# Side-chain recognition of a glycosyltransferase 2-like domain

The target is a glycosyltransferase 2-like domain-containing protein from Bacteroidota.

Target sequence: MNKPTVSNITTSLIISTYNRSDALELCVKSVLRQSFLPDEIIIADDGSKEDTRKLIHQLAVSSVVPIIHVWHEDLGFRLASIRNRAIAKASKEYIIQIDGDIVLHKDFVKDHIRFAQKGSFVTGSRVLIKEALTKKC

Starting binder sequence: QYFVETFRLRFEDLIFDVELTKDEDDNIVSVVLLAIDENGNEEEIEIEPSELSGYVDTLLDIIEETAERFRQ

Backbone model:
């Protein structure tokens, strides 16, 4: 087992959403403008209607980063369930979770990688970090 | 006839309430943001008509610019 290096840390960015396609589009585009891109984007979709599926497809077609849509039938608020399914789909070493109504500053992913570098790695397992909405520079 | 859609975005410590106005053909006619900080200070920004066709990228630029103004 190899400890990841700074330049080789691979990331999965999970975005939670439910019937908020306008906000989701801005969220995803803010991810695609990152100074340090994630290696994959996973949309944890808690049962959104067809317009959200169409948006995600359109974004995926033009995206330089793979976008994976994880959806389940709308049987009420089951966010933890769809998040767990998205985590199971995540294929990268470092997992970041955000809500789909968040717009990211351009260094968000880069800052997460820097945090991981400061000696918080757990070898042999993926690190799961839930986004905290704070303004710290 | 016009149709109004609203949604809320979060960026750092700021909230942006966005109002989209659309015509009957689903064309964007106006986009207005209300930026609100932790202390309740507010700034209203309307996107220029010439920028409505690319409003998503314009919104992202405005959000970052607005956040810089609130830091100063």
């Amino acid at each position: 087992m190899n400890k990841p290096t700074v330049s080789n840390i691979t990331t999965s960015l999970i975005i939670s959403t439910y019937n908020r396609s306008d906000a989701l589009e801005l969220c995803v585009k803010s991810v695609l403008r990152q100074s340090f891109l994630p290696d994959e984007i996973i949309i944890a979709d808690d049962g959104s209607k067809e317009d959200t599926r169409k948006l995600i497809h359109q974004l995926a077609v033009s995206s330089v980063v793979p976008i994976i849509h994880v959806w389940h039938e709308d049987l009420g608020f089951r966010l933890a369930s769809i998040r767990n399914r998205a985590i199971a789909k995540a294929s990268k070493e470092y997992i970041i979770q955000i809500d789909g109504d968040i717009v990211l500053h351009k260094d968000f992913v880069k800052d997460h990688i820097r945090f991981a570098q400061k000696g918080s790695f757990v070898t042999g397992s993926r690190v799961l970090i839930k986004e905290a909405l704070t303004k710290k520079c | 006839q016009y149709f109004v859609e609203t949604f809320r975005l979060r960026f750092e410590d700021l909230i942006f309430d966005v109002e989209l106005t659309k015509d009957e053909d689903d064309n964007i006619v106006s986009v207005v943001l209300l930026a609100i900080d932790e202390n309740g200070n507010e700034e209203e920004i309307e996107i220029e008509p010439s920028e409505l066709s690319g409003y998503v990228d314009t919104l992202l630029d405005i959000i970052e610019e607005t956040a810089e103004r609130f830091r100063q």

All structures and binding outcomes described here are computed predictions, not measurements.

## Trial 1: F11V and L60Y

The binder's F11, on its first strand, lies against target V103, L104 and H105, while its helical L60 meets target L26, K29, S30, R33 and V103. Given F11V and L60Y, the variant is expected to bind far more weakly than the starting design. No reliable pose emerges. One hydrophobic contact shrinks as another gains bulk, and this trial cannot separate their effects.

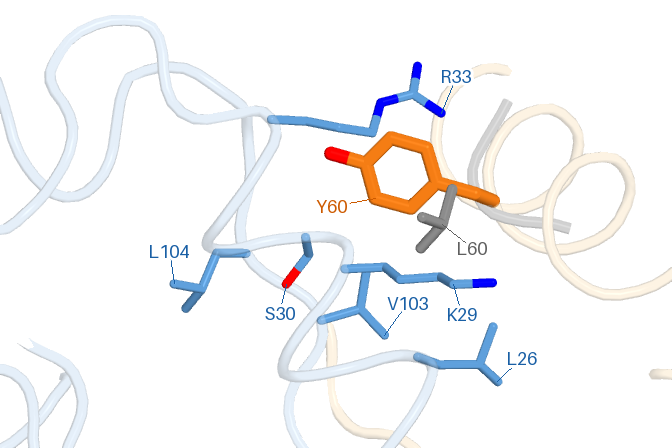
L60Y with target L26, K29, S30, R33, V103 and L104, showing the old side chain in gray, the new in orange and target residues in blue. Here and below, any dashes link polar atoms that lie close in one sampled model; the text follows the consensus of the predictions, so the two can differ.

## Trial 2: R10E and L59F

The binder's strand residue R10 forms salt bridges with target D99 and D101, touches I102, and makes backbone hydrogen bonds with D101 and V103. Its helical L59 rests against target L26. On this prediction, R10E with L59F would make binding much weaker. The binder cannot be placed with confidence. Glutamate beside aspartates plausibly causes repulsion, although the rigid phenylalanine may also contribute.

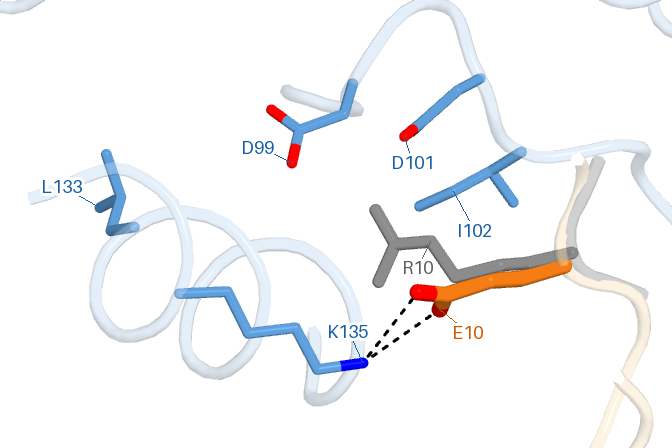
R10E with target D99, D101, I102, L133 and K135.

## Trial 3: L20Y and L60D

L20, on the binder's second strand, only grazes target D22, whereas binder L60 sits among target L26, V103 and their neighbours. The L20Y/L60D variant, modelled with the target, is seemingly a far weaker binder. Its position is uncertain. Burying a carboxylate against hydrophobic side chains is a likely cost, though L60D is not tested alone.

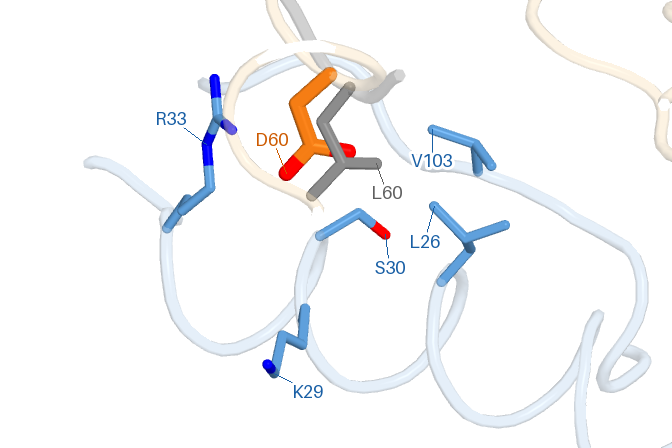
L60D with target L26, K29, S30, R33 and V103, the variant laid onto the earlier design's pose.

## Trial 4: V56Y

The binder's helical V56 contacts target E25, L26 and K29. For V56Y, the computed consequence is that binding worsens. Tyrosine keeps these neighbours and adds a hydrogen bond to E25, but binder L9 loses touch with target L26. The large ring may disturb nearby packing by more than an exposed hydrogen bond can repay.

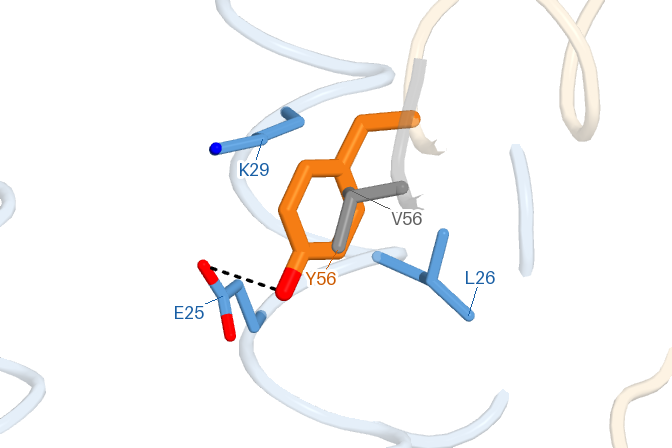
V56Y with target E25, L26 and K29.

## Trial 5: F7M and L9A

On the binder's first strand, F7 covers target D22, A23 and L26, and L9 meets target A23, L26, D101 and V103. Given F7M and L9A, predicted binding falls far short of the starting design's. No dependable complex results. Losing an aromatic ring and most of a leucine probably removes too much nonpolar surface.

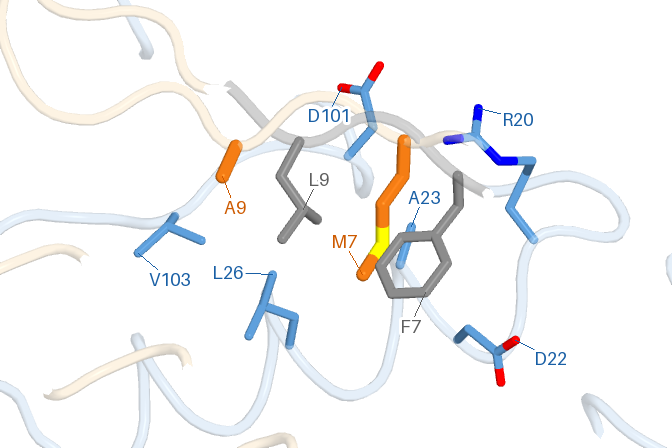
F7M and L9A with target R20, D22, A23, L26, D101 and V103.

## Trial 6: L59M

The binder's L59 leans from the helix onto target L26. On this prediction, L59M would make binding stronger, and the variant becomes the best design so far. Methionine meets the same target residue, so the contacts alone do not explain the gain. Its flexible, unbranched chain may fit the space more comfortably.

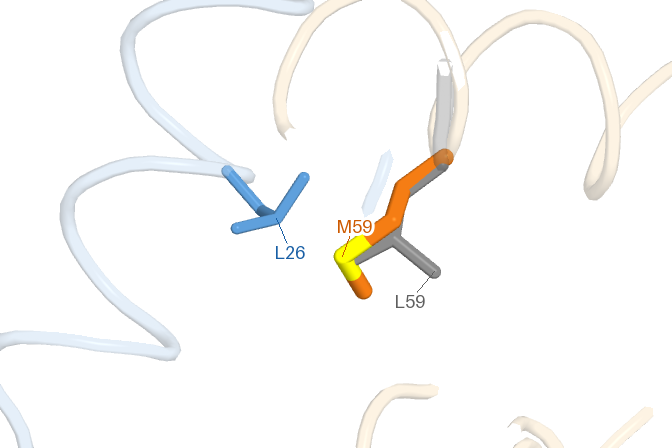
L59M with target L26.

## Trial 7: D61E

The binder's helical D61 forms a salt bridge with target R33. In the modelled complex, the D61E variant appears to be a weaker binder than the best design so far. Glutamate hardly reaches R33, binder D57 loses a hydrogen bond to that arginine, and binder L60 leaves target S30. The charge is unchanged, which suggests that the extra methylene spoils the geometry.

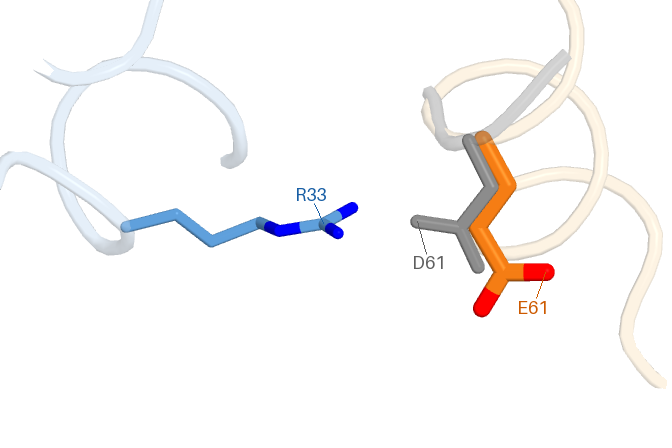
D61E with target R33.

## Trial 8: F11V

The binder's F11, which spans target V103, L104 and H105, is now replaced alone. With F11V, computed binding worsens sharply. Valine retains only V103, and binder L60 loses its own contact with that residue. Binder E12 gains target H105 and binder E64 pairs with target R33, evidently without compensating. The ring's reach seems to matter, and this replacement could by itself account for trial 1.

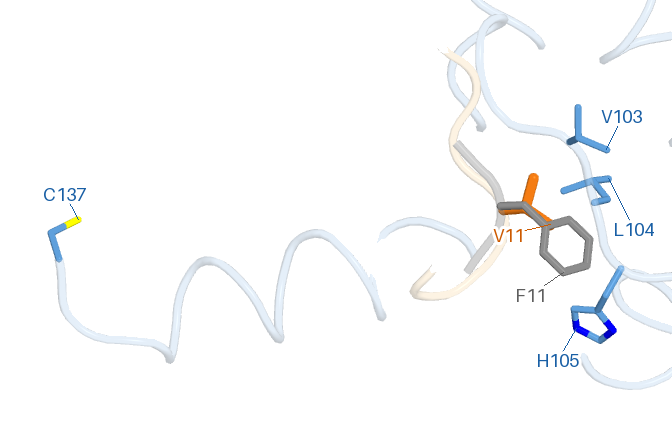
F11V with target V103, L104, H105 and C137.

## Trial 9: E5H and D26G

The binder's strand residue E5 lies near the like charge of target D22, while its loop residue D26 makes no lasting target contact. Given E5H and D26G, the variant is expected to surpass the best design so far, and both replacements are carried forward. H5 rests against D22 and hydrogen-bonds to it; G26 stays clear of the target. Relief of repulsion is an attractive explanation, but the glycine's share is unknown.

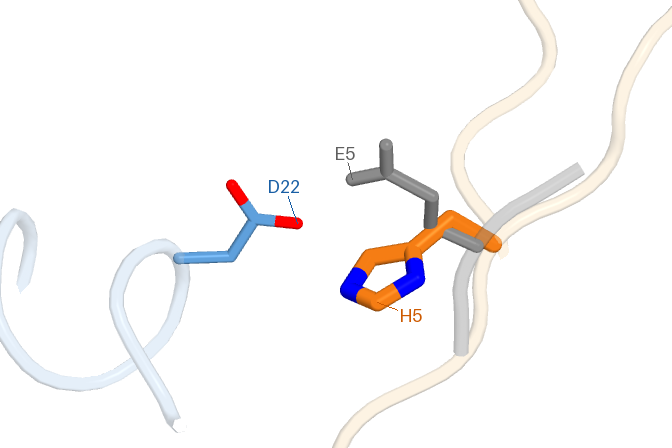
E5H with target D22.

## Trial 10: R8S and L60F

The binder's strand residue R8 brushes target A23 and D101, and its L60 lies against target L26, K29, S30, R33 and V103. On this prediction, R8S with L60F would leave binding about the same, and neither is kept. Both new residues retain their predecessors' neighbours. Binder F7 and Y55 gain target L26, while target R33 exchanges binder D57 and D61 for E64. Position 60 apparently accommodates a nonpolar ring, with gains and losses perhaps cancelling.

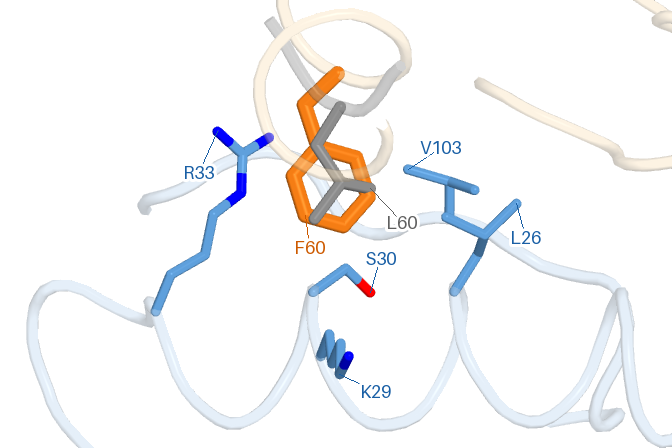
L60F with target L26, K29, S30, R33 and V103.

## Trial 11: M59W

The binder's M59 contacts target L26. Modelled with the target, the M59W variant looks a much weaker binder. Tryptophan still meets L26, as binder F7 now does, and binder E64 pairs with target R33. However, binder I63 loses target V103. The bulky indole probably shifts the helix, consistent with a site that suits a slender side chain.

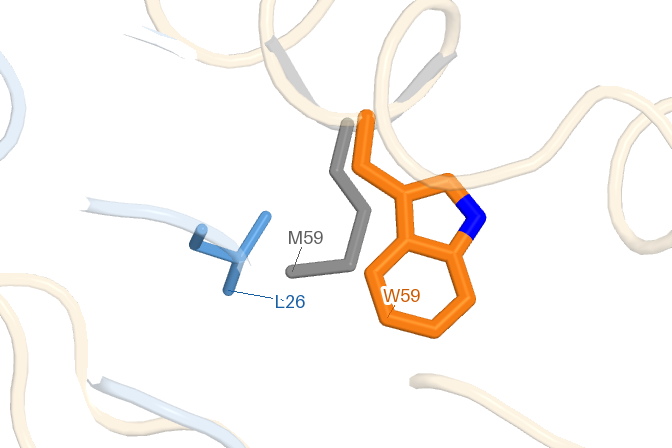
M59W with target L26.

## Trial 12: F7Y, R8Y and L9V

In the best design so far, binder F7 meets target D22 and A23, binder R8 skims A23 and D101, and binder L9 contacts A23, L26 and V103. With F7Y, R8Y and L9V, predicted binding roughly holds, and the replacements are not adopted. Y7 adds target L26, Y8 packs and hydrogen-bonds with target R20, and V9 keeps leucine's partners. Binder D57 loses its salt bridge to target R33. The new contacts bring no net benefit, though opposing effects could be hidden.

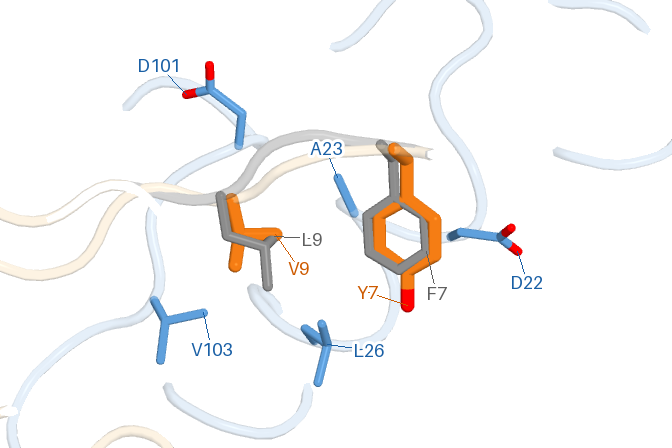
L9V and F7Y with target D22, A23, L26, D101 and V103.

## Trial 13: F11T

The binder's F11 lies across target V103, L104 and H105. Given F11T, the variant is expected to fall short of the best design so far. Threonine makes only glancing contact with V103. Binder R8 gains a hydrogen bond to target R20, and E64 replaces D57 in pairing with target R33. Like valine, threonine seems too short for this surface; the contacts do not clearly explain its milder penalty.

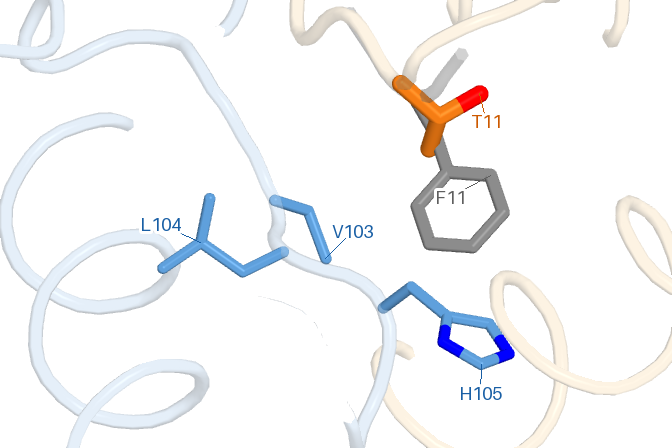
F11T with target V103, L104 and H105.

## Trial 14: L9I, E12M and P49E

The binder's L9 meets target A23, L26 and V103. In its loops, E12 just reaches target H105 and P49 has no persistent target partner. On this prediction, L9I, E12M and P49E together would strengthen binding, and all are carried forward. I9 touches A23, D101 and V103, M12 settles against H105, and E49 remains off the interface. Binder F7 gains target L26, while binder L60 loses target S30. Better nonpolar coverage may be responsible, but no single replacement can be credited.

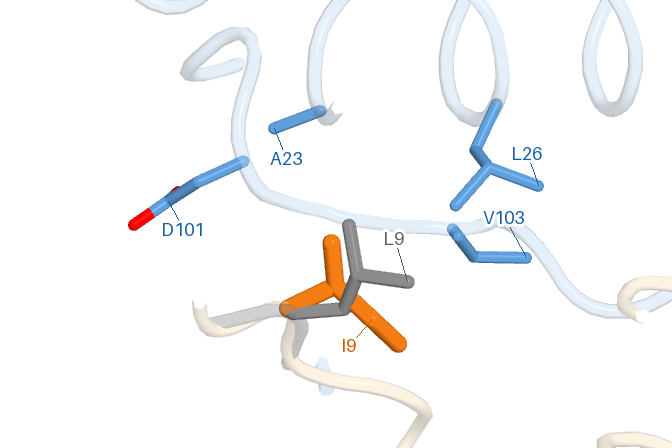
L9I with target A23, L26, D101 and V103.

## Trial 15: L20R

The binder's L20 sits at the fringe of the interface, scarcely meeting target D22. The modelled L20R variant seems about equal to the best design so far as a binder, and is not retained. Arginine forms a salt bridge with D22. At such a peripheral site, the attraction may merely offset the cost of shedding water and ordering a long side chain.

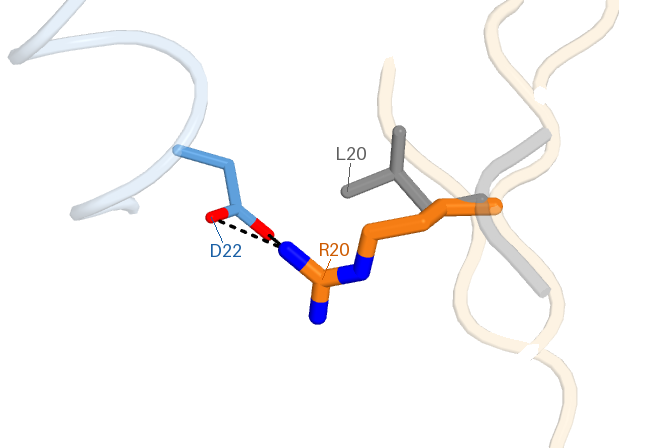
L20R with target D22.

## Trial 16: I9Y and L20M

The binder's I9 fits against target A23, D101 and V103, and its L20 lightly contacts target D22. For I9Y with L20M, the prediction is that binding worsens greatly. No trustworthy arrangement is found. Since position 20 tolerates arginine, crowding by tyrosine at position 9 is the likelier cause, though it is not isolated.

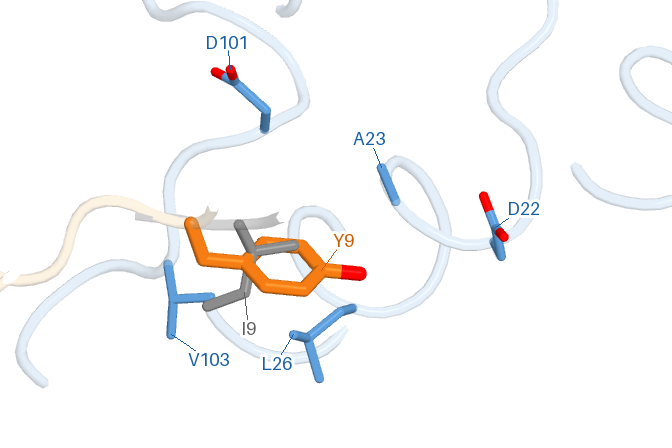
I9Y with target D22, A23, L26, D101 and V103.

## Trial 17: F11V

The binder's F11 still covers target V103, L104 and H105, now with M12 beside it. Given F11V in this setting, expected binding falls far below that of the best design so far. Valine again keeps only V103, and binder E64 again pairs with target R33. The intervening replacements apparently cannot substitute for the ring.

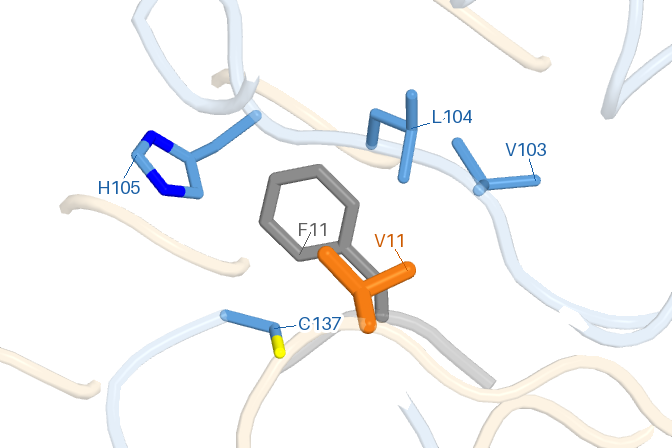
F11V with target V103, L104, H105 and C137.

## Trial 18: F7M and F11R

The binder's F7 lies over target D22, A23 and L26, and its F11 over target V103 through H105. On this prediction, F7M with F11R would weaken binding substantially. M7 preserves its predecessor's partners and binder I9 gains target L26, but R11 holds only H105. This points tentatively to position 11, where a long, charged chain seems a poor substitute for a flat, nonpolar one.

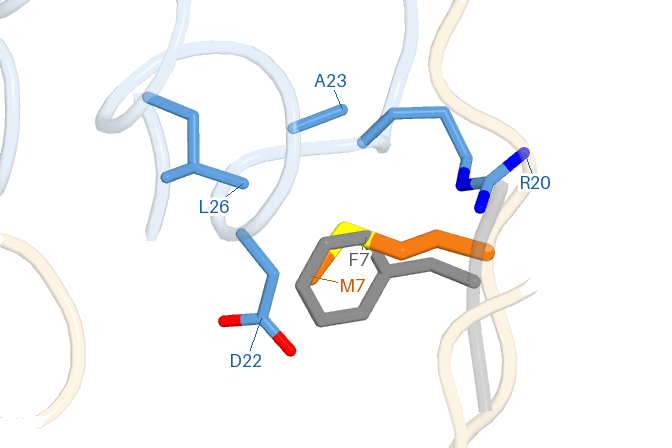
F7M with target R20, D22, A23 and L26.

## Trial 19: F7R, D13T and D57G

The binder's F7 contacts target D22, A23 and L26. Its loop residue D13 has no stable target contact, and its helical D57 lightly touches target K29 and R33. The variant with F7R, D13T and D57G is modelled as a far weaker binder. Its placement is unresolved. Arginine may suit the nonpolar A23 and L26 poorly, and glycine may destabilize the helix, but these effects cannot be distinguished.

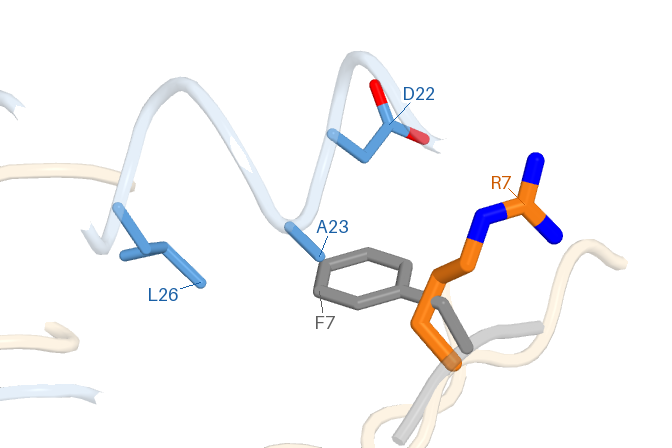
F7R with target D22, A23 and L26.

## The resulting design

The best design overall comes from trial 14 and carries E5H, L9I, E12M, D26G, P49E and L59M. It has a confidently modelled interface and is predicted to bind far better than the starting design.

Final binder sequence: QYFVHTFRIRFMDLIFDVELTKDEDGNIVSVVLLAIDENGNEEEIEIEESELSGYVDTMLDIIEETAERFRQ

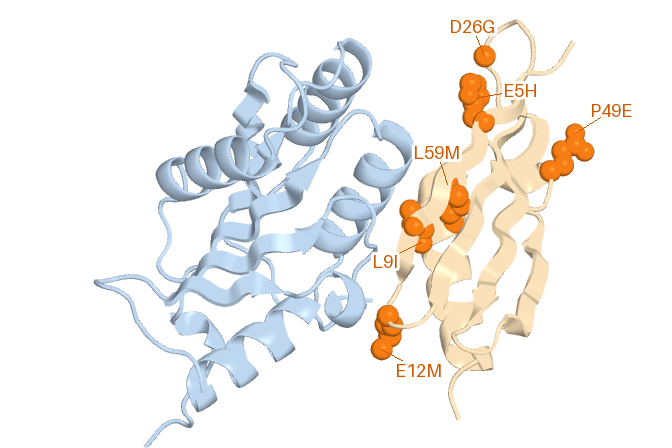
The final complex, with the target pale blue, the binder pale orange and side chains that differ from the start as orange spheres.

## What this target wants from a binder

The predictions favor a strand and a helix that together cover the hydrophobic surface around target A23, L26 and V103. On the binder's strand, they favor an aromatic residue at position 7, a branched aliphatic at 9, and R10, whose backbone pairs with target D101 and V103. F11 has the strongest support, since every substitute tried lowers predicted binding. Methionine at 12 extends coverage of target H105, and histidine at 5 avoids repelling target D22, although both arrive alongside other replacements.

On the binder's helix, the predictions favor compact V56, flexible M59, nonpolar residues at 60 and 63, and the short D61 for pairing with target R33. They argue against large rings at 56 and 59 and, less certainly, against alanine or tyrosine at 9, arginine at 7, and acids at 10 or 60. Extra hydrogen bonds and salt bridges at the rim do not reliably help, and appear unable to repay lost packing in the centre.